The problem at this site is a greasy helical surface ringed with charge. The target is a DUF1937 family protein from an archaeon, and the patch in question runs along Phe50, Phe54, Met57, Val58 and Val61. Glu53, Asp65, Lys49 and Lys68 sit among or beside those residues, and the chain end, Tyr146 to Leu149, offers both side chains and backbone. A binder has to bury the nonpolar part without leaving charges badly matched. Binding changes here are judged from how well a structure prediction model rates each modelled interface; nobody has tested them in the lab, and the structures are computed too.

Target sequence: MTTYADKLITEDILDRMEKKWPTIAGQSKSKKSKSKIEYLAIPYMHENKFIMEFRAMVSDVISADLMKQGRLIYAPISACHHIAVKYGLPRDWEFWAAMDEEFIKACGKVLVITLKGWKESTGVTAEIKLAKKYGIPIEYIDPEPYIKL

The binder is a nanobody. Numbers simply count along each chain, so they won't match the usual antibody schemes.

Starting binder: EVQLVESGGGLVQPGGSLRLSCAASGRTSGISLMAWFRQAPGQEREFVAGINLILGDTLYADSVRGRFTNSRDNSKNTLYLQMNSLRAEDTAVYYCAAIRGPVYSLDEPPKIIFYWGQGTLVTVSS

In silico complex, binder last:
């Protein structure tokens, strides 16, 4: 009987961003007049549902902050998490992929939130592949400033 | 600020029951998640049970599923953990945590803030 989920919560919440995540060199900063939607990718799926709730909350916080700055954010986790929980929809990438691909094709940038677990996330990995496939620039965002332990 | 005070810990025999309480006070508006964690001597703190205060969902670690139940009393701003069928392995200091979701402010960016109680000791022993 493992406490794997408990370790992930502790590492995600307390201080597991020790690796320096690259900021994409050469990516333009968002411009005030640019009207392209920015797609927010964040690790979500986890065997421990409490971690999924926390990840949805991080999506909300970062989206809200960027929206206050005037950026045009679509965050699929923030848009769909409560629907999936309330009505029992699948939460894996395979179920949501077609809709999320259409949003990525239409967006001007993909924002990858480097929350603990993002490298192992099937969804984030797929979203990065799709951004590269469609020539959509990627910006990496450190979530740690949004979380006070 | 939010203050959390746990109570209800104690000594109990295997198979017994205890109910832990976590009283939240201060600026409690905006707390969206609450949870119990525990830490046995020489071990890392581990998640036990949680509740999403917005959606009402309760979440449990596999090691306690079916034995522990989260509930709350909104009139007292208190989170409860009913622990049944206790085992020696449940011996630990139990901590209440509250997670404040983002609060709109013109002066500050939104942040997720964690608050912790001081803990209450549960000992399961013959």
């Amino acid at each position: 009987m493992t406490t794997y989920a408990d370790k992930l919560i502790t590492e995600d919440i307390l201080d597991r961003m020790e690796k320096k995540w690259p900021t994409i060199a050469g990516q333009s900063k968002s411009k005030k007049s640019k009207s392209k939607i920015e797609y927010l990718a964040i690790p979500y799926m986890h065997e421990n549902k409490f971690i999924m709730e926390f990840r949805a909350m991080v999506s909300d916080v970062i989206s809200a902050d960027l929206m206050k700055q005037g950026r045009l954010i679509y965050a699929p986790i923030s848009a769909c998490h409560h629907i999936a929980v309330k009505y029992g929809l699948p939460r894996d990438w395979e179920f949501w992929a077609a809709m999320d691909e259409e949003f990525i094709k239409a967006c001007g940038k993909v924002l990858v939130i480097t929350l603990k677990g993002w490298k192992e996330s099937t969804g984030v990995t797929a979203e990065i592949k799709l951004a590269k496939k469609y020539g959509i620039p990627i910006e990496y965002i450190d979530p740690e400033p949004y979380i006070k332990l | 600020e939010v203050q959390l005070v746990e109570s209800g810990g104690g000594l109990v025999q295997p198979g017994g029951s205890l109910r832990l309480s976590c009283a939240a006070s201060g600026r409690t508006s905006g707390i969206s998640l609450m949870a119990w964690f525990r830490q046995a001597p020489g071990q890392e703190r581990e998640f036990v049970a949680g509740i999403n205060l917005i959606l009402g969902d309760t979440l449990y670690a596999d090691s306690v599923r079916g034995r522990f139940t989260n509930s709350r009393d909104n009139s007292k701003n208190t989170l409860y953990l009913q622990m049944n069928s206790l085992r020696a392995e449940d011996t630990a200091v139990y901590y209440c945590a509250a997670i404040r979701g983002p609060v709109y402010s013109l002066d500050e960016p939104p942040k997720i803030i964690f608050y912790w109680g001081q803990g209450t000791l549960v000992t399961v022993s013959s």

In the starting model, CDR3 does most of the work. Its Ile112 packs against Phe54, Met57, Val58 and Val61, while Ile112 and Phe114 pair backbone to backbone with the target's chain end. From CDR2, Asn52 hydrogen-bonds to Glu53 and Leu59 covers Lys49 and Glu53. Asp57 sits near Glu53, a pairing of like charges.

The first mutant is Lys111Ile, in CDR3. Once the Lys111Ile variant is adopted, the binder is predicted to bind the target more tightly, and it becomes the best design so far. Lys111 packs against the target's Tyr146; Ile111 makes only light contact with Val61, Pro145, Tyr146 and Lys148. Contacts from Tyr104 and Ser105 to Lys68 also disappear, so the contact list doesn't explain the gain. A plausible reason is that a nonpolar side chain suits this mixed surface better than a second positive charge near Lys148.

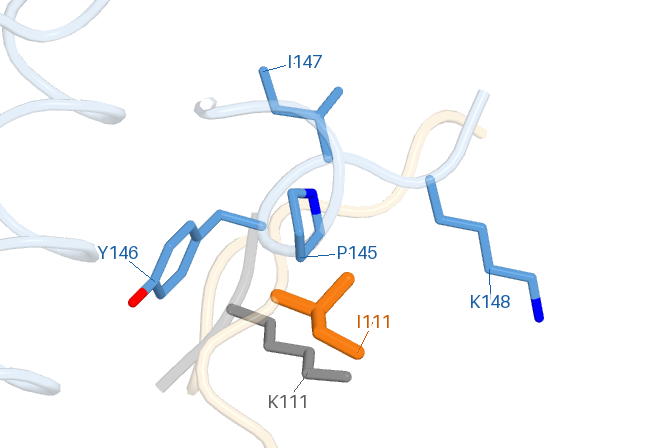
Lys111Ile in close-up, with the old side chain gray, the new one orange and the target's Pro145, Tyr146, Ile147 and Lys148 blue. Dashes in these pictures mark polar contacts in a single prediction; the text counts only contacts that most of the models share.

Next is Glu108Ser, also in CDR3. Flagging Glu108Ser: predicted to be looser than the best design so far, which therefore stays as it is. Glu108 lightly touches the target's Lys68, and Ser108 has no steady contact. Nearby, the backbone of Ser105 gains a hydrogen bond to Lys68 while Leu106 stops packing on it. Losing a negative charge beside a lysine may contribute, but with neighbors moving in both directions that is a tentative reading.

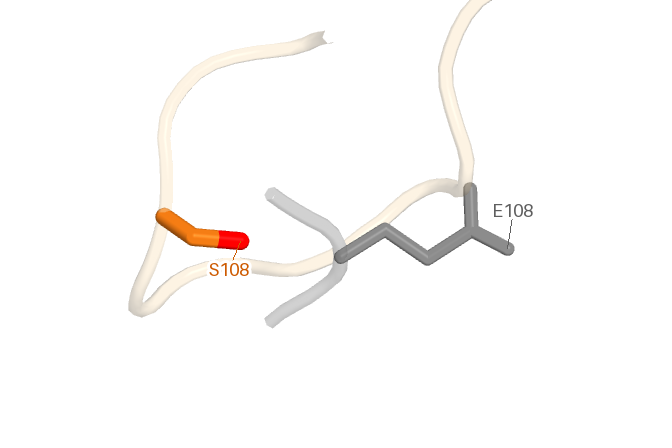
Glu108Ser in close-up, with no target residue near enough to be drawn.

The following mutant combines Ile51Lys + Ile111Asp + Phe114His, one mutation in CDR2 and two in CDR3. Scoring of the trio against the target places it far below the best design so far, as a prediction, and it is not carried forward. Before the change, Ile51 has no steady target contact, Ile111 lightly touches the chain end, and Phe114 packs on Phe54, Ile147 and Leu149 while its backbone pairs with Lys148. The model can't place the mutant reliably, so there are no new contacts to interpret. Putting polar or charged groups where two nonpolar side chains meet the target may hurt, but the three can't be separated.

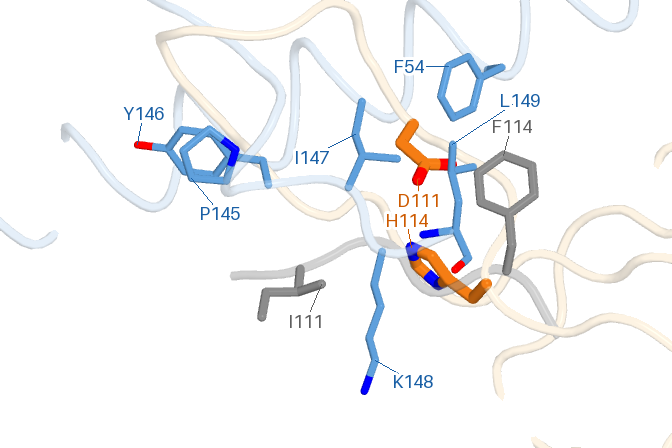
Ile111Asp and Phe114His laid onto the earlier pose, near the target's Phe54, Pro145, Tyr146, Ile147, Lys148 and Leu149.

Then comes another CDR3 combination, Ile99Tyr + Leu106Pro + Phe114Gln. This variant is predicted to bind the target far better, and it becomes the best design so far. Ile99 packs on Phe50 and Met57; Tyr99 keeps both and adds Phe54. Leu106 gives up its packing and backbone hydrogen bond to Lys68 on becoming Pro106. Gln114 keeps the backbone pairing with Lys148 and the packing on Leu149, but loses Phe54 and Ile147. The larger aromatic surface of Tyr99 is an attractive explanation, though no single mutation can be given the credit.

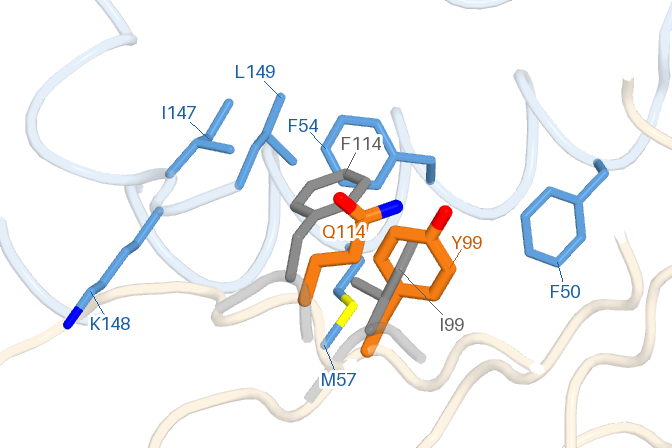
Ile99Tyr and Phe114Gln in close-up, with the target's Phe50, Phe54, Met57, Ile147, Lys148 and Leu149.

Now Gly50Gln + Leu59Ile + Ile112Val, two mutations in CDR2 and one in CDR3. Once this variant is adopted, the binder is predicted to bind the target much more loosely, so the previous design is kept. Gly50 only grazes the target's Phe50, Leu59 packs on Lys49 and Phe50, and Ile112 holds its four nonpolar helix residues. The mutant has no trustworthy modelled pose. Trimming Ile112 could cost packing, and Gln50 brings bulk and polarity to a spot that had neither, but the trio doesn't say which matters.

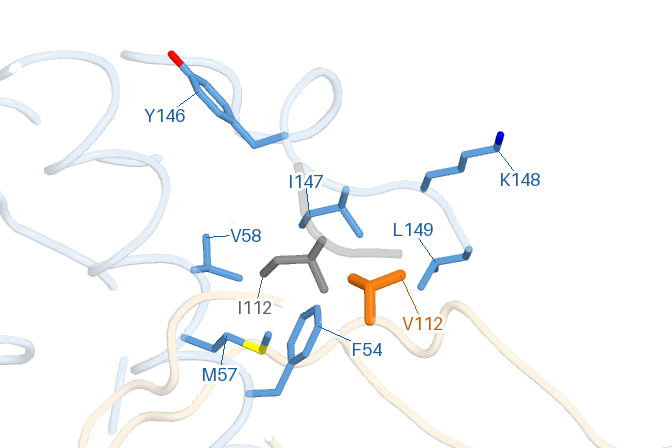
Ile112Val laid onto the earlier pose, near the target's Phe54, Met57, Val58, Tyr146, Ile147, Lys148 and Leu149.

Glu108Ser comes round again, this time on the newer CDR3. Flagging Glu108Ser: predicted to be far looser than the best design so far, and it is set aside. Glu108 again makes only slight contact with Lys68. Ser108 makes a hydrogen bond to Lys68 through its own backbone, and Pro110 gains packing on Val61. Those look like improvements, so the contacts don't explain the drop.

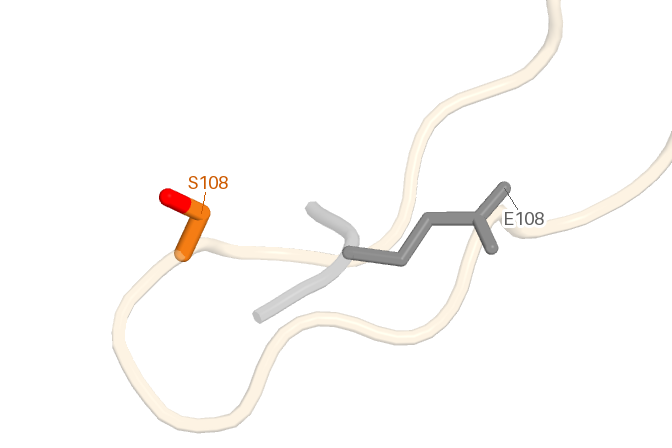
Glu108Ser on the newer CDR3, with no target residue near enough to be drawn.

The next mutant is Val103Ile, a small enlargement in the middle of CDR3. Scoring of Val103Ile against the target places it far below the best design so far, again as a prediction, and Val103 stays. Neither side chain has a steady target contact, and Pro110 even picks up packing on Val61. Nothing at the interface accounts for the result; an effect on the loop itself is possible, but not shown.

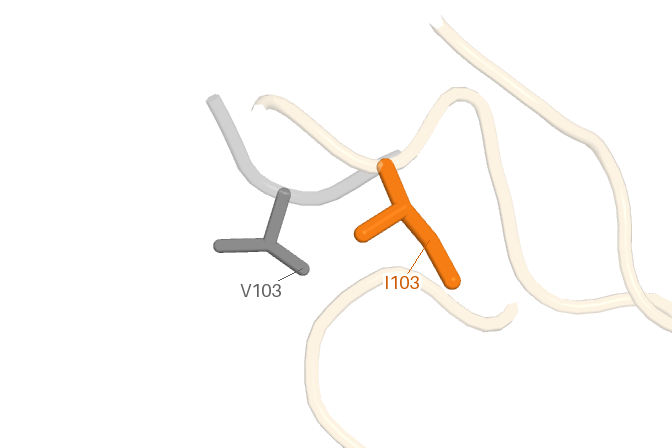
Val103Ile in close-up, with no target residue near enough to be drawn.

Ile112Val now appears alone, at the center of the CDR3 contact. The Ile112Val variant is predicted to bind the target worse, so Ile112 is retained. Ile112 packs on Phe54, Met57, Val58 and Val61. Val112 keeps Met57 and Val61, along with the backbone pairing to Tyr146 and Lys148, but loses the other two. Pro102 also loses Val61. The likely reason is size: the shorter side chain covers less of the greasy surface.

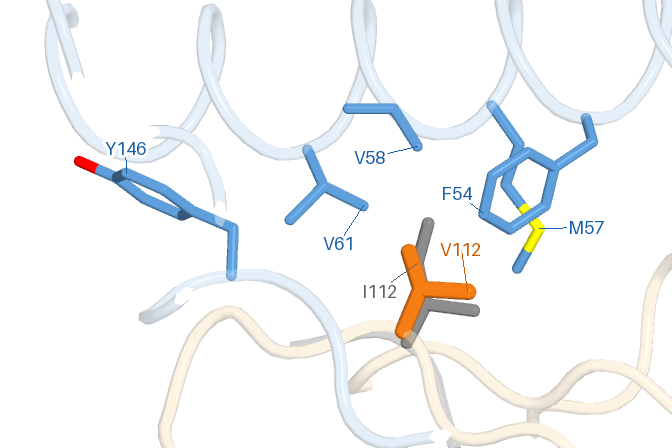
Ile112Val in close-up, with the target's Phe54, Met57, Val58, Val61 and Tyr146.

Next door is Ile111Ser. Once the Ile111Ser variant is adopted, the binder is predicted to bind the target much more loosely, and Ile111 is kept. Ile111 packs on Tyr146 in this design. Ser111 packs on Tyr146 and Lys148, while Pro110 loses its hold on Tyr146. The count of neighbors doesn't fall at position 111 itself, so character may matter more: serine is small and polar where isoleucine offers a nonpolar surface.

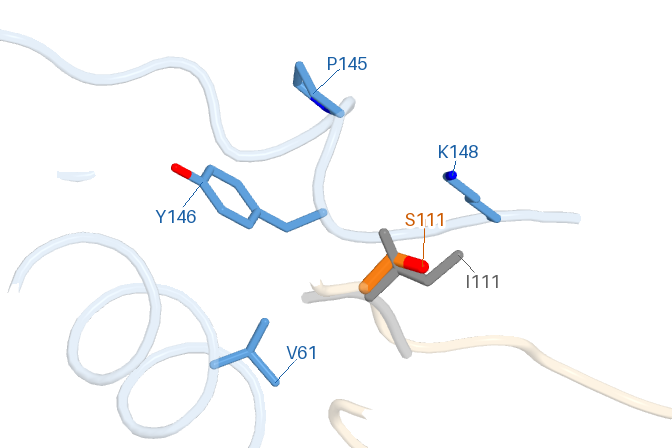
Ile111Ser in close-up, with the target's Val61, Pro145, Tyr146 and Lys148.

Arg100Phe swaps a charged CDR3 side chain for an aromatic one. Flagging Arg100Phe: predicted to be far looser than the best design so far, which stays unchanged. Both Arg100 and Phe100 make only marginal contact with Met57. The modelled pose shifts, with Ser32 gaining Met57 and Pro110 gaining Val61. Those gains don't explain the loss, although the shift suggests that the bulky ring disturbs how the binder settles.

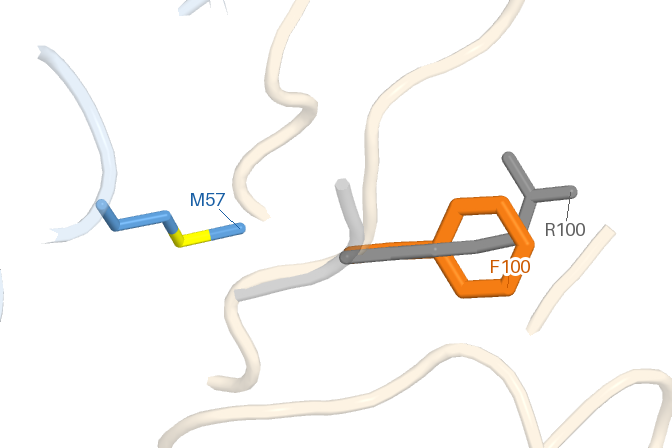
Arg100Phe in close-up, with the target's Met57.

Back at the central position, the mutation is Ile112Tyr. Scoring of Ile112Tyr against the target places it far below the best design so far, by prediction, so Ile112 remains. Ile112 still packs on the same four helix residues and pairs through its backbone with Tyr146 and Lys148. With Tyr112 the model finds no dependable pose, so its contacts can't be read. A large ring with a polar hydroxyl may simply not fit where isoleucine does.

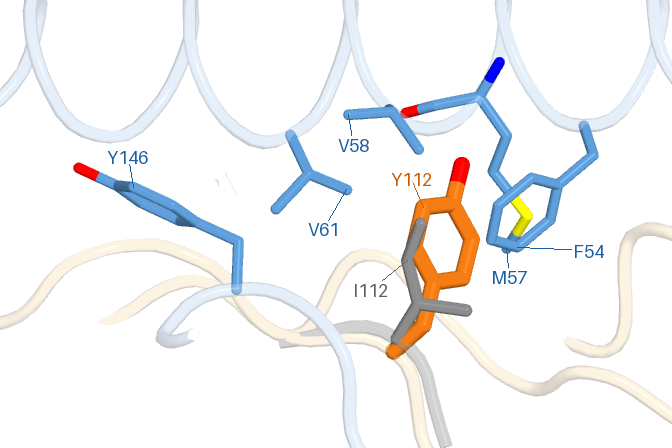
Ile112Tyr laid onto the earlier pose, near the target's Phe54, Met57, Val58, Val61 and Tyr146.

In CDR2, the next mutation is Leu59Gln. The Leu59Gln variant is predicted to bind the target worse, and Leu59 is kept. Leu59 packs on Lys49 and Phe50; Gln59 only brushes Asn48 and Lys49. Swapping a nonpolar side chain for a polar one gives up the contact with Phe50, which probably explains the decline.

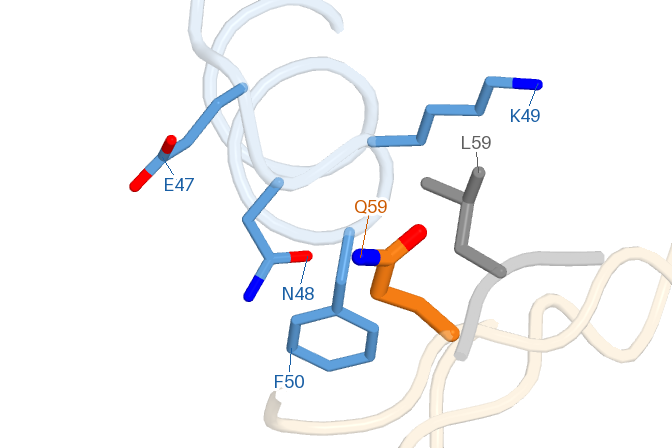
Leu59Gln in close-up, with the target's Glu47, Asn48, Lys49 and Phe50.

Gly101Val adds a side chain to CDR3 where there was none. Once the Gly101Val variant is adopted, the binder is predicted to bind the target more tightly, and it becomes the best design so far. Gly101 slightly touches Met57, whereas Val101 packs on Val61. Pro110 moves onto Val61 and off Tyr146, and Pro102 leaves Val61. Placing a compact nonpolar side chain against another nonpolar one is the probable benefit.

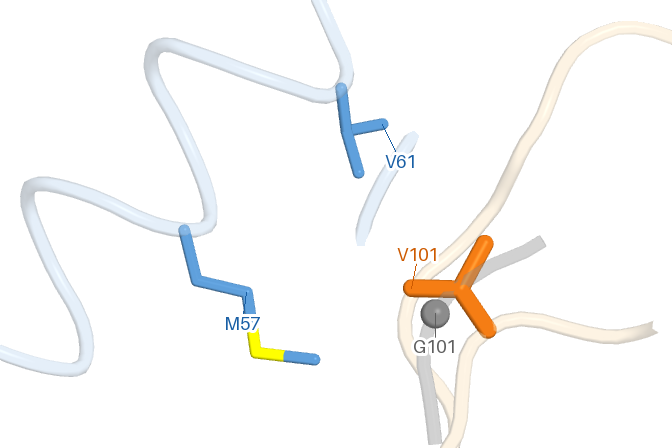
Gly101Val in close-up, with the target's Met57 and Val61.

Glu108Ser gets a third look, now beside Val101. Flagging Glu108Ser: predicted to be about level with the best design so far, so Glu108 is left in place. Both residues hydrogen-bond to Lys68 through their own backbone. That shared contact doesn't depend on the side chain, which may be why the swap matters little here. It also means the charge of Glu108 isn't a consistent requirement.

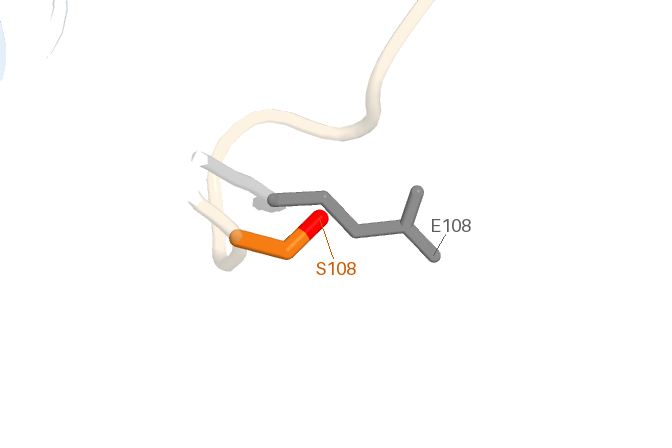
Glu108Ser beside Val101, with no target residue near enough to be drawn.

Asn52His tests the CDR2 contact with Glu53. Scoring of Asn52His against the target places it below the best design so far, as predicted binding goes, and Asn52 stays. Asn52 both hydrogen-bonds to Glu53 and packs on it. His52 keeps only the packing, and Leu59 loses its own contact with Glu53. The missing hydrogen bond is the likeliest cost.

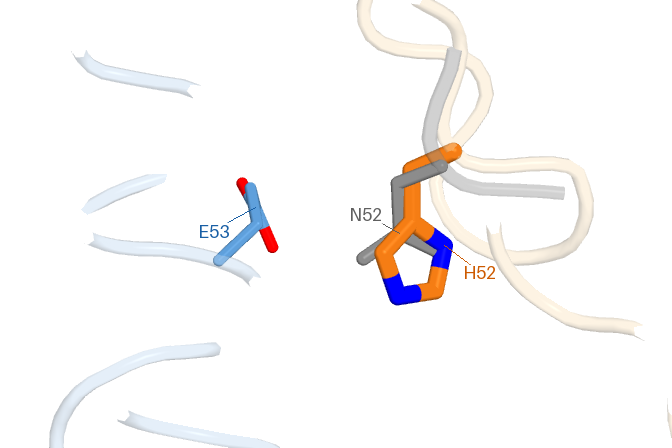
Asn52His in close-up, with the target's Glu53.

The last mutant is Leu53Val + Ile54Val + Asp57Thr, all in CDR2. This variant is predicted to bind the target about as well, so the best design so far is not replaced. Leu53 and Ile54 have no steady target contact, before or after. Asp57 sits near Glu53 and packs on Val85; Thr57 removes the like charge but hardly reaches Val85. Ser32 gains Met57. Relief of repulsion and loss of packing may offset each other, though the grouping leaves that unproven.

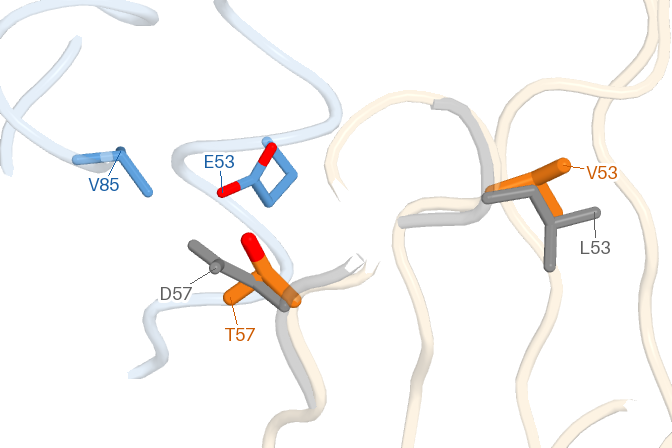
Leu53Val and Asp57Thr in close-up, with the target's Glu53 and Val85.

The overall best is therefore the starting binder plus Lys111Ile + Ile99Tyr + Leu106Pro + Phe114Gln + Gly101Val, predicted to bind far better than the start.

Final binder: EVQLVESGGGLVQPGGSLRLSCAASGRTSGISLMAWFRQAPGQEREFVAGINLILGDTLYADSVRGRFTNSRDNSKNTLYLQMNSLRAEDTAVYYCAAYRVPVYSPDEPPIIIQYWGQGTLVTVSS

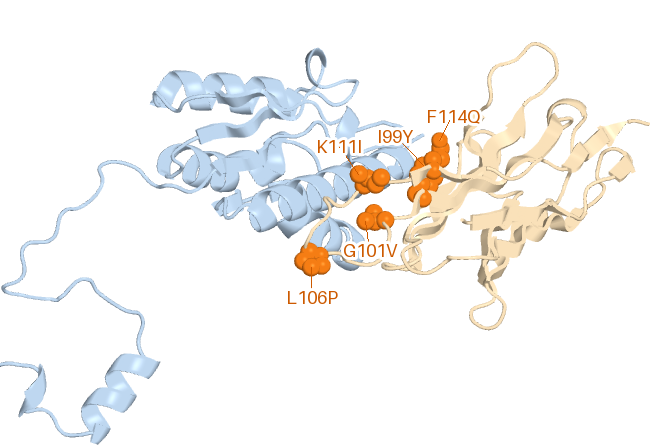
The whole final complex, with the target pale blue, the binder pale orange and the side chains that differ from the start as orange spheres.

So what does this target want? The predictions favor a nonpolar CDR3 core. Position 112 wants isoleucine: valine covers less and tyrosine fares far worse. Position 111 also favors isoleucine over lysine or serine, and position 101 prefers valine to glycine. In CDR2, keep leucine at 59 rather than glutamine, and asparagine at 52, where it can hydrogen-bond to the target's Glu53.

Tyr99, Pro106 and Gln114 work as a set; Tyr99 has the clearest contact story, but their separate effects are unknown. Position 108 depends on context, since serine is worse in two backgrounds and neutral in the last. Asp57 isn't ideal on paper, yet replacing it within a group brings no predicted gain. Avoid polar replacements at 59 and 111, and a bulky ring at 112. Be careful as well with Arg100 and Val103, which touch the target little or not at all, yet whose replacements are predicted to cost a lot.